Q: The target is tRNA-uridine aminocarboxypropyltransferase 1 from Rhabditina.

Target sequence: MIRKEDLKLSSYEHIKGLQKQICDRCKKSRMYYCYDCRIPLPGVFTPNVKLPCDIDVVKHKGERDSKSTALHCKIAAPEQTRVFDCHPYRNGSEVVQEYSEDDEEGATVLVYPSPNAMSIEEFVKSRGKIKRFVVLDCTWNQVHGMKMLPQIKDLPCVMLKKYRTAYWRPQYKKDDSCLATIEAIYYALREYQQYGLDKEYNGEYDDLFYWFFIGYDRFMENRETHGKRQLENENKEGENEDEQEEAAKRSKTSE

Starting minibinder: NEEEEDEFDAYELGKEFNFAAEVYLAQYEKGLISEEKLKKNLKELLEFIKEQAKKLKDISEEEKEKFLKAIKESGYFEPEEIKEIEEIFKEN

Predicted structure:
């Protein structure tokens, strides 16, 4: 399980003093980053990382952008991350092109535990380099339709080793092996670097969890103070808390 | 897990299979794939649906009808293809 104290995370103590600002592109109020435009906000320190290969996120439009941990990868590694929004009823064009064949930079592979999926180590040893991981950002109910999308259905599949999730949002399954999308991305990249590239990992992209643990800390703080703050002072909580607190409250009530 | 089964909705699951078919048709209508490719993709989708139906043998008859209703409503599959799914539900 990923623990914050084991990571080389950039400091985010400055987050406590942030005020909401308007995203110049979508004109909506944001605190940390614009999850609709998938860009950092001016004046907010936003660490960037370099990944050992590229990431494609195929995102179901039914998944809320404000809750998507896959977007943390787009914010942290914008030049190596693509996000394809998929919606069955409006336009399939964002997800309509099949991937090209493998080349000298490697294969495109889906992170998906199909019956015939290889481990990442097995894949690299038998098939060679990986240039891109494709990940599905959807609920498990949505995964079956997503698996059969034209850019997805014929991809070779790799499966991750078994890990425990550090994700703080409630899940209606008791199995703690259901990873948040950013965790799946991180473990795929770690396995590829260690077992596929034979390179020791030294925390080079631990900042993929920068926003993850900011959200975790906010959730834990709100649970500790929620009752007393609600009784004594309800009118304005810090602007930093309003959007994220609403998302956290909605996540708790969806149980 | 029992909590998973409490939230199970076979109609919504059936609709999620139609999601891929709608994308295939959008591709065809935009000239991005041939009619032959469209038919191949729909056939592969049908086989995938049948494999998932084998995993649904323990759901109620009412839920099985909801699953079939969702897939039938799409209009992407012929009556013979719908019957193939029905027969999988009867194999138990």

All structures and outcomes here are computed predictions, with no binding measurements behind them.

If the binder carried the change leucine 13 to isoleucine, would its binding to the target get stronger?

A: Yes, it is predicted to get stronger. Leu13, in the binder's first helix, rests against target His144, whereas Ile13 meets target Asn141. The binder shifts, and its Glu12 and the backbone of its Asp9 gain hydrogen bonds to Asn141. Isoleucine branches closer to the backbone, which may favor this new seating. The variant becomes the parent sequence, on which the next change is made.

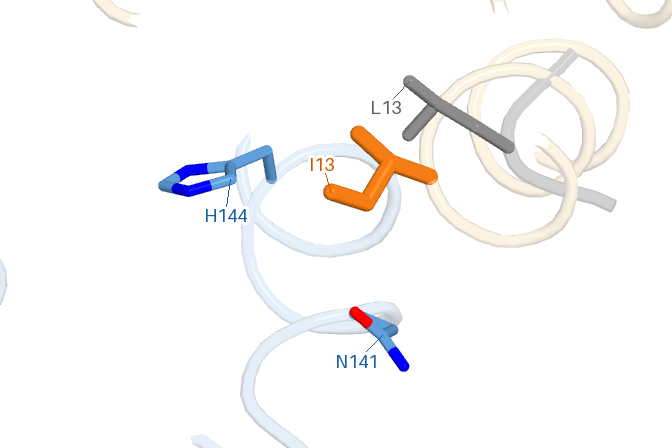
Leucine 13 to isoleucine, with the old side chain in gray, the new one in orange, and target Asn141 and His144 in blue. Here and below, any dashes link polar atoms that lie close in one sampled model; the description keeps to bonds found in a majority of the models.

Q: How does valine 23 to aspartate look for binding?

A: Very poor; predicted binding deteriorates sharply. Binder Val23, in the first helix, lies against target Pro150. With aspartate there is no reliable placement of the binder, so new contacts cannot be read. A likely cause is the cost of pressing a charged group against a nonpolar ring. Valine stays.

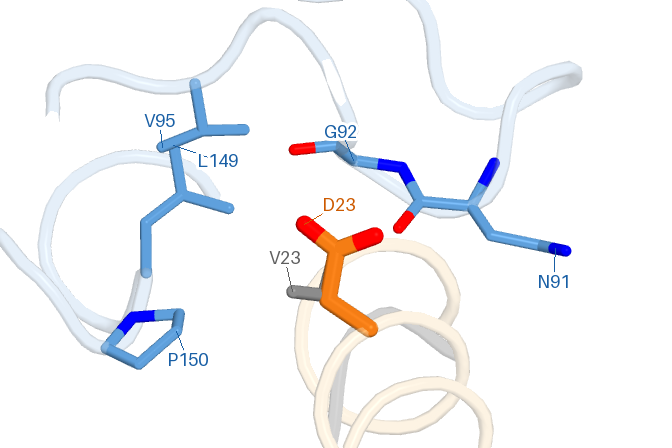
Valine 23 to aspartate, overlaid on the parent's pose near target Leu149 and Pro150.

Q: Assess whether aspartate 9 to asparagine, together with glutamate 12 to glutamine, damages binding.

A: It doesn't; modelled binding improves. Before and after, binder loop residue 9 hydrogen-bonds through its backbone to target Asn141, while residue 12, in the first helix, both touches and hydrogen-bonds to that asparagine. These unchanged contacts don't explain the gain. Neutral amides may suit this spot better than acids, but neither change can be credited alone. Both enter the parent sequence.

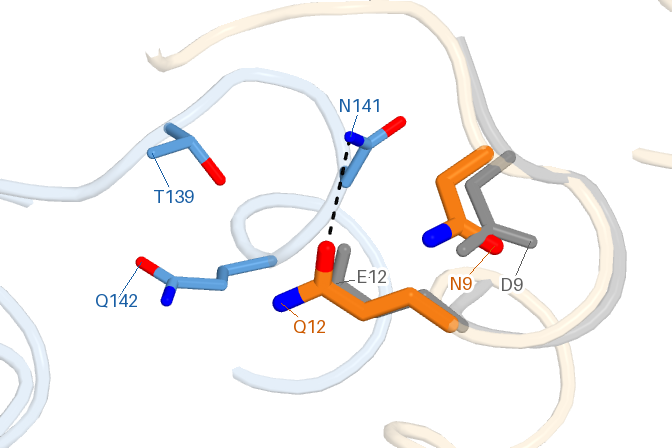
Aspartate 9 to asparagine and glutamate 12 to glutamine, with target Thr139, Asn141 and Gln142.

Q: If the binder carried asparagine 9 to histidine and phenylalanine 48 to aspartate, would binding get stronger?

A: No, it is expected to weaken greatly. In the parent sequence, Asn9 makes its backbone bond to target Asn141, and Phe48, in the second helix, nestles against target His144, Lys147 and Met148. The variant has no trustworthy pose. Trading that broad ring for a small charged group is a plausible cause, though the trial doesn't separate the changes. Neither is kept.

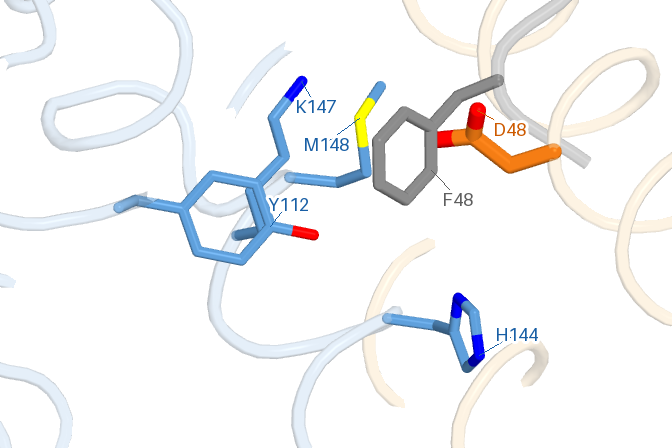
Phenylalanine 48 to aspartate, with target Tyr112, His144, Lys147 and Met148.

Q: How does glutamate 2 to serine look?

A: Unremarkable, with predicted binding essentially unchanged. Binder Glu2, in the opening loop, only grazes target Lys67 and Arg169. The pose moves, and Ser2 just brushes target Tyr167. Such glancing contacts probably contribute little, and the parent sequence keeps glutamate.

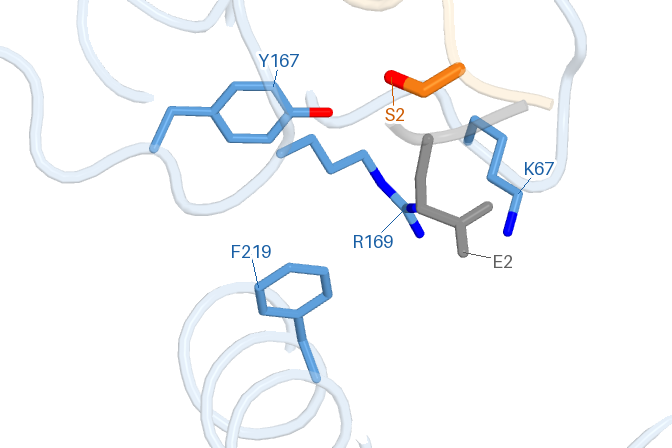
Glutamate 2 to serine, with target Lys67, Tyr167 and Arg169.

Q: Assess whether glutamate 4 to tyrosine, paired with glutamine 52 to leucine, damages binding.

A: It doesn't; computed binding is stable. Binder Glu4 has no lasting partner, while Tyr4 reaches from the loop to target Gln171 and Tyr172 in a shifted pose. In the second helix, Leu52 leans on target His144 as Gln52 does. The added contacts bring no net gain for the pair, so neither change is carried forward.

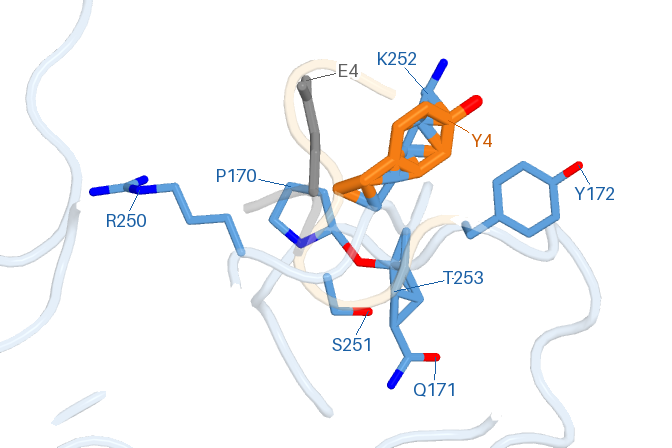
Glutamate 4 to tyrosine, with target residues including Gln171 and Tyr172.

Q: With lysine 15 to phenylalanine, would the binder hold the target more strongly?

A: No, binding is predicted to stay about the same. Binder Lys15, in the first helix, makes no persistent contact, and Phe15 only skims target Tyr89. The ring probably buries too little surface to matter. Lysine stays.

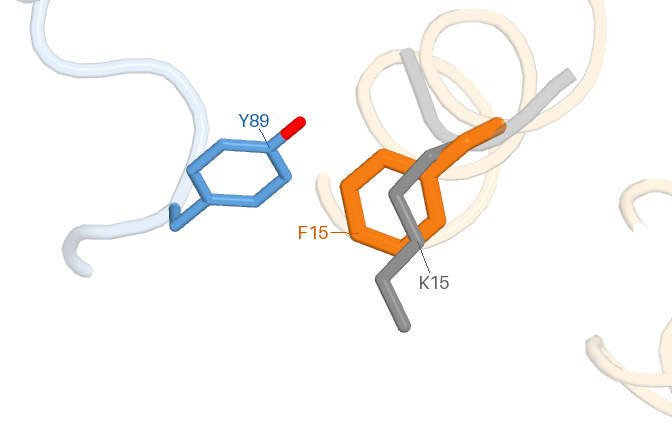
Lysine 15 to phenylalanine, beside target Tyr89.

Q: How does glutamate 4 to aspartate look for binding?

A: Neutral, with modelled binding much the same. The pose shifts, but neither acid at this binder loop position engages the target steadily, so shortening the side chain seems to have nothing to disturb. The parent sequence stands.

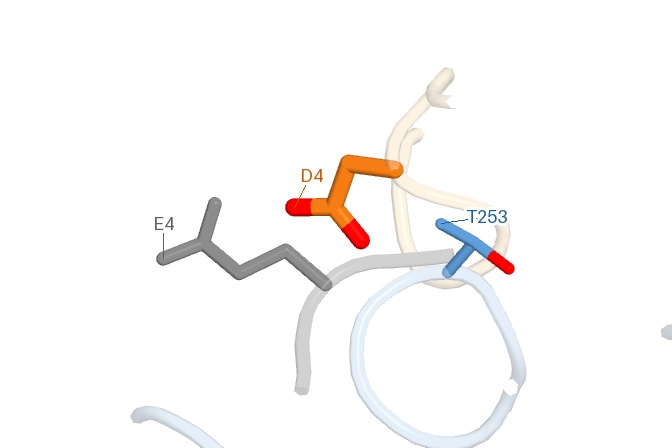
Glutamate 4 to aspartate near target Thr253, with the old binder overlaid on the new pose.

Q: Assess whether valine 23 to isoleucine damages binding.

A: It doesn't; predicted binding holds steady. Binder Ile23 sits against target Pro150 just as Val23 does. Alongside the aspartate trial, this suggests that the site needs a nonpolar side chain but gains nothing from an extra carbon. Valine is retained.

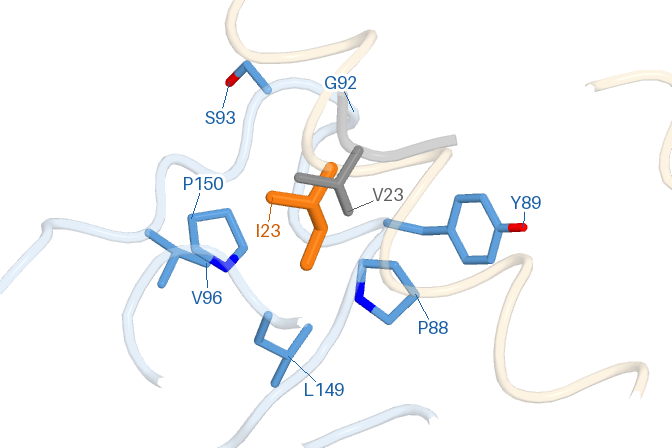
Valine 23 to isoleucine, with target residues including Pro88, Leu149 and Pro150.

Q: If the binder carried glutamate 51 to isoleucine, would binding strengthen?

A: No, it is expected to stay about level. Neither side chain at this position in the second helix keeps contact with the target, so the added nonpolar surface apparently has no partner. Elsewhere, binder Glu16 settles against target His60, without evident benefit. The change is dropped.

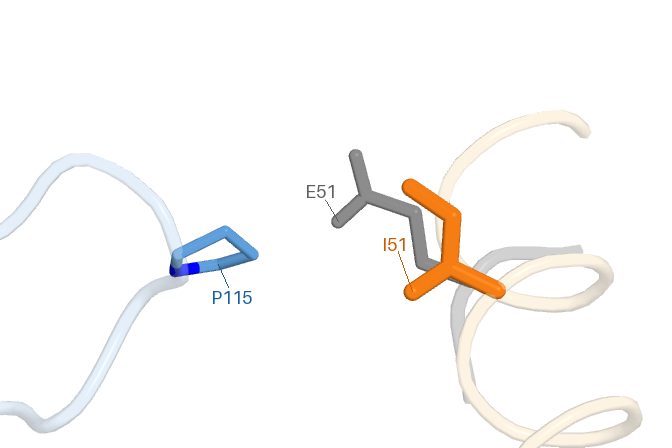
Glutamate 51 to isoleucine, with target Pro115.

Q: How does phenylalanine 19 to tryptophan look?

A: Unremarkable; computed binding hardly moves. From the binder's first helix, either ring lies against target Cys86, His87, Pro88 and Leu149. This patch seems to have room for a larger aromatic without rewarding it. The parent sequence keeps Phe19.

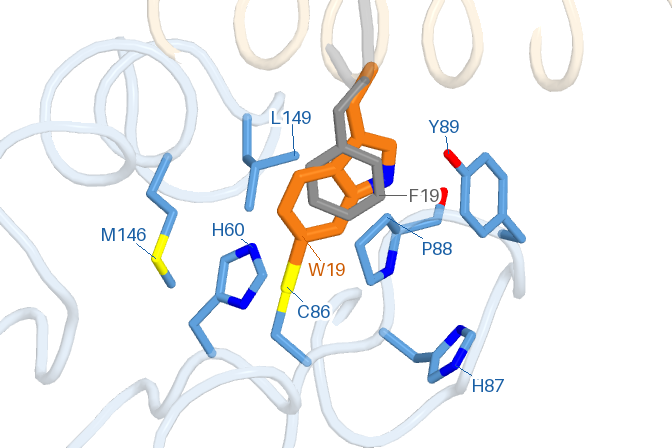
Phenylalanine 19 to tryptophan, with target residues including Cys86, His87, Pro88 and Leu149.

Q: Assess whether aspartate 6 to asparagine damages binding.

A: It doesn't; binding is stable in the prediction. Binder Asp6, in the loop, touches target Thr139 and Tyr172. In a shifted pose, Asn6 instead hydrogen-bonds to the backbone of target Ala248, and binder Glu22 meets target Tyr89. This looks like an even trade, and aspartate stays.

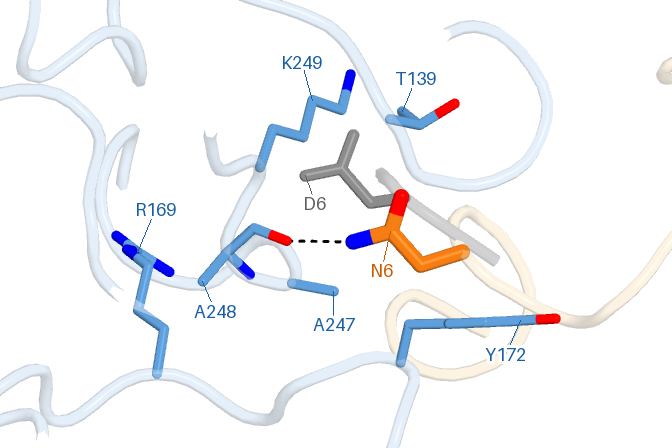
Aspartate 6 to asparagine, with target residues including Thr139, Tyr172 and Ala248.

Q: If the binder carried leucine 45 to tyrosine and phenylalanine 48 to histidine, would binding get stronger?

A: No, it is predicted to become far weaker. Both positions in the second helix still touch target Met148. However, His48 gives up the packing that Phe48 has with target His144 and Lys147, and hydrogen-bonds to the His144 backbone instead. Binder Gln52 also gains a hydrogen bond to His144, while binder Phe17 loses target Gly145. The polar bonds may not repay the lost nonpolar contact, or the bulkier Tyr45 may fit badly; this trial cannot tell which. Both changes are discarded.

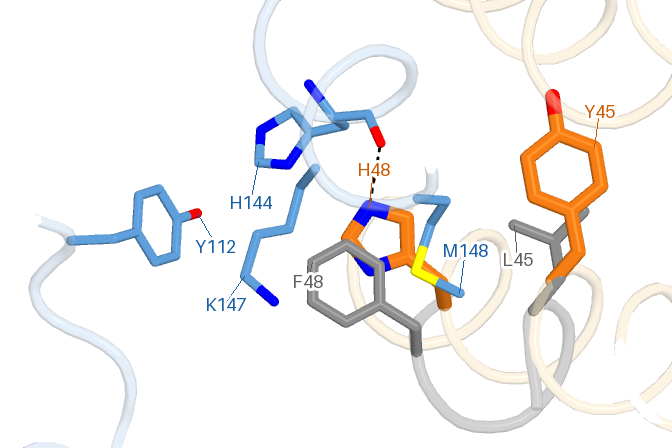
Leucine 45 to tyrosine and phenylalanine 48 to histidine, with target Tyr112, His144, Lys147 and Met148.

Q: How does phenylalanine 8 to lysine look for binding?

A: Very poor; modelled binding falls steeply. Binder Phe8 only grazes target Asn141 and Lys8 has no steady partner, so direct contact explains little. But the pose moves, binder Glu7 and Asn9 lose their backbone hydrogen bonds to Asn141, and binder Phe17 parts from target Gly145. The ring may hold the loop in a shape that presents those backbone groups. Phe8 remains.

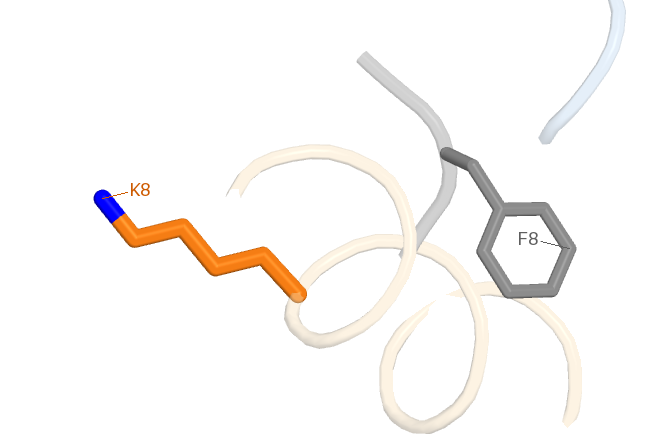
Phenylalanine 8 to lysine, with the old binder overlaid on the new pose and no target residue near enough to draw.

Q: Assess whether tyrosine 24 to isoleucine damages binding.

A: It does; predicted binding suffers badly. Binder Tyr24, in the first helix, hydrogen-bonds to the backbone of target Met148 and lies against target Pro150 and Lys153. Isoleucine, shorter and lacking a hydroxyl, keeps only Pro150. As the binder shifts, its Glu16 gains contact with target His60, but its Phe17 leaves target Gly145 and its Lys40 approaches the like-charged target Lys153. Tyrosine probably anchors the helix here, and it stays.

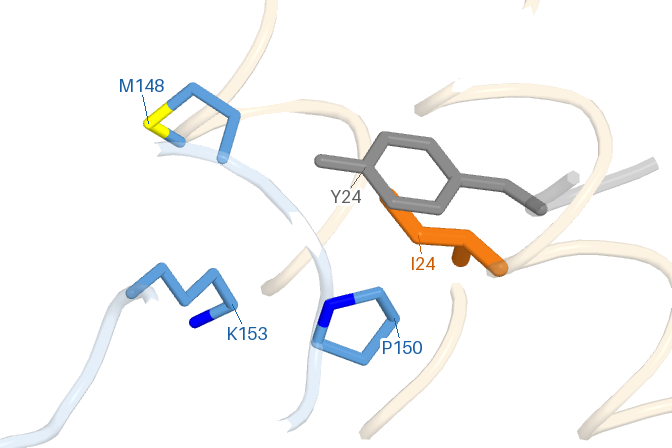
Tyrosine 24 to isoleucine, with target Met148, Pro150 and Lys153.

Q: If the binder carried alanine 20 to proline, would binding get stronger?

A: Yes, the prediction is for stronger binding. Binder Ala20, in the first helix, touches only target Met148, whereas Pro20 also reaches target Gly145 and Leu149 in an adjusted pose. Proline often disrupts helices because it lacks a backbone amide hydrogen. Here its compact ring may fill the space beside the glycine well enough to outweigh that cost. The change joins the parent sequence.

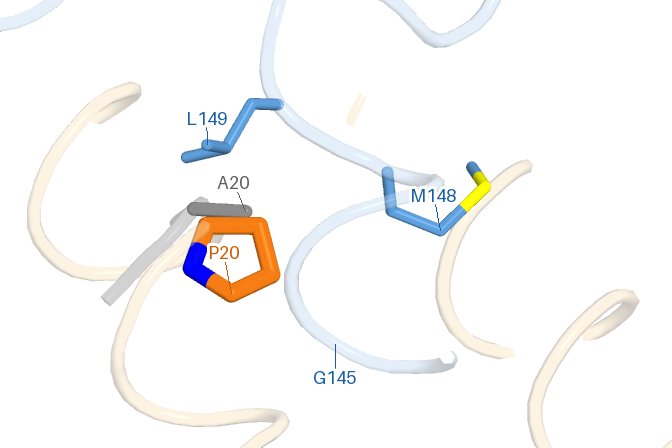
Alanine 20 to proline, with target Gly145, Met148 and Leu149.

Q: Which design is best overall?

A: The one combining leucine 13 to isoleucine, aspartate 9 to asparagine, glutamate 12 to glutamine and alanine 20 to proline. It is predicted to bind far better than the starting design, and its interface is modelled with confidence.

Final sequence: NEEEEDEFNAYQIGKEFNFPAEVYLAQYEKGLISEEKLKKNLKELLEFIKEQAKKLKDISEEEKEKFLKAIKESGYFEPEEIKEIEEIFKEN

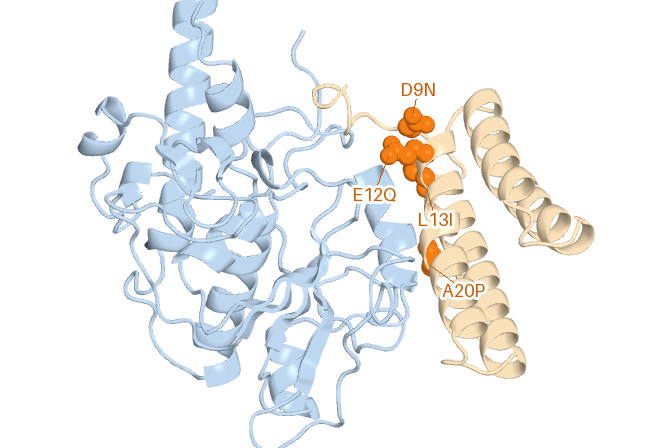
The whole final complex, with the target pale blue, the binder pale orange and the side chains that differ from the start as orange spheres.

Q: What does this target want from a binder?

A: The predictions favor close nonpolar cover over the target stretch from His144 to Pro150. On the binder, that means aromatic rings at Phe17 and Phe48, a compact proline at 20, leucine at 45, and valine or isoleucine at 23. Position 19 accepts phenylalanine or tryptophan, while position 24 favors tyrosine, which combines a ring with a hydrogen bond to the target's Met148 backbone.

Around target Asn141, they favor binder Ile13, the neutral pair Asn9 and Gln12, and backbone hydrogen bonds from the loop, apparently supported by Phe8. Other polar links, untested by these trials, join binder Glu16 to target His60, binder Asn41 and Glu44 to target Lys153, and binder Glu5 to target Arg64.

The predictions argue against aspartate at binder position 23, lysine at 8 and isoleucine at 24. Polar replacements for Phe48 also look risky, though each comes paired with another change. The changes tried at positions 2, 4, 6, 15, 51 and 52 offer little expected gain.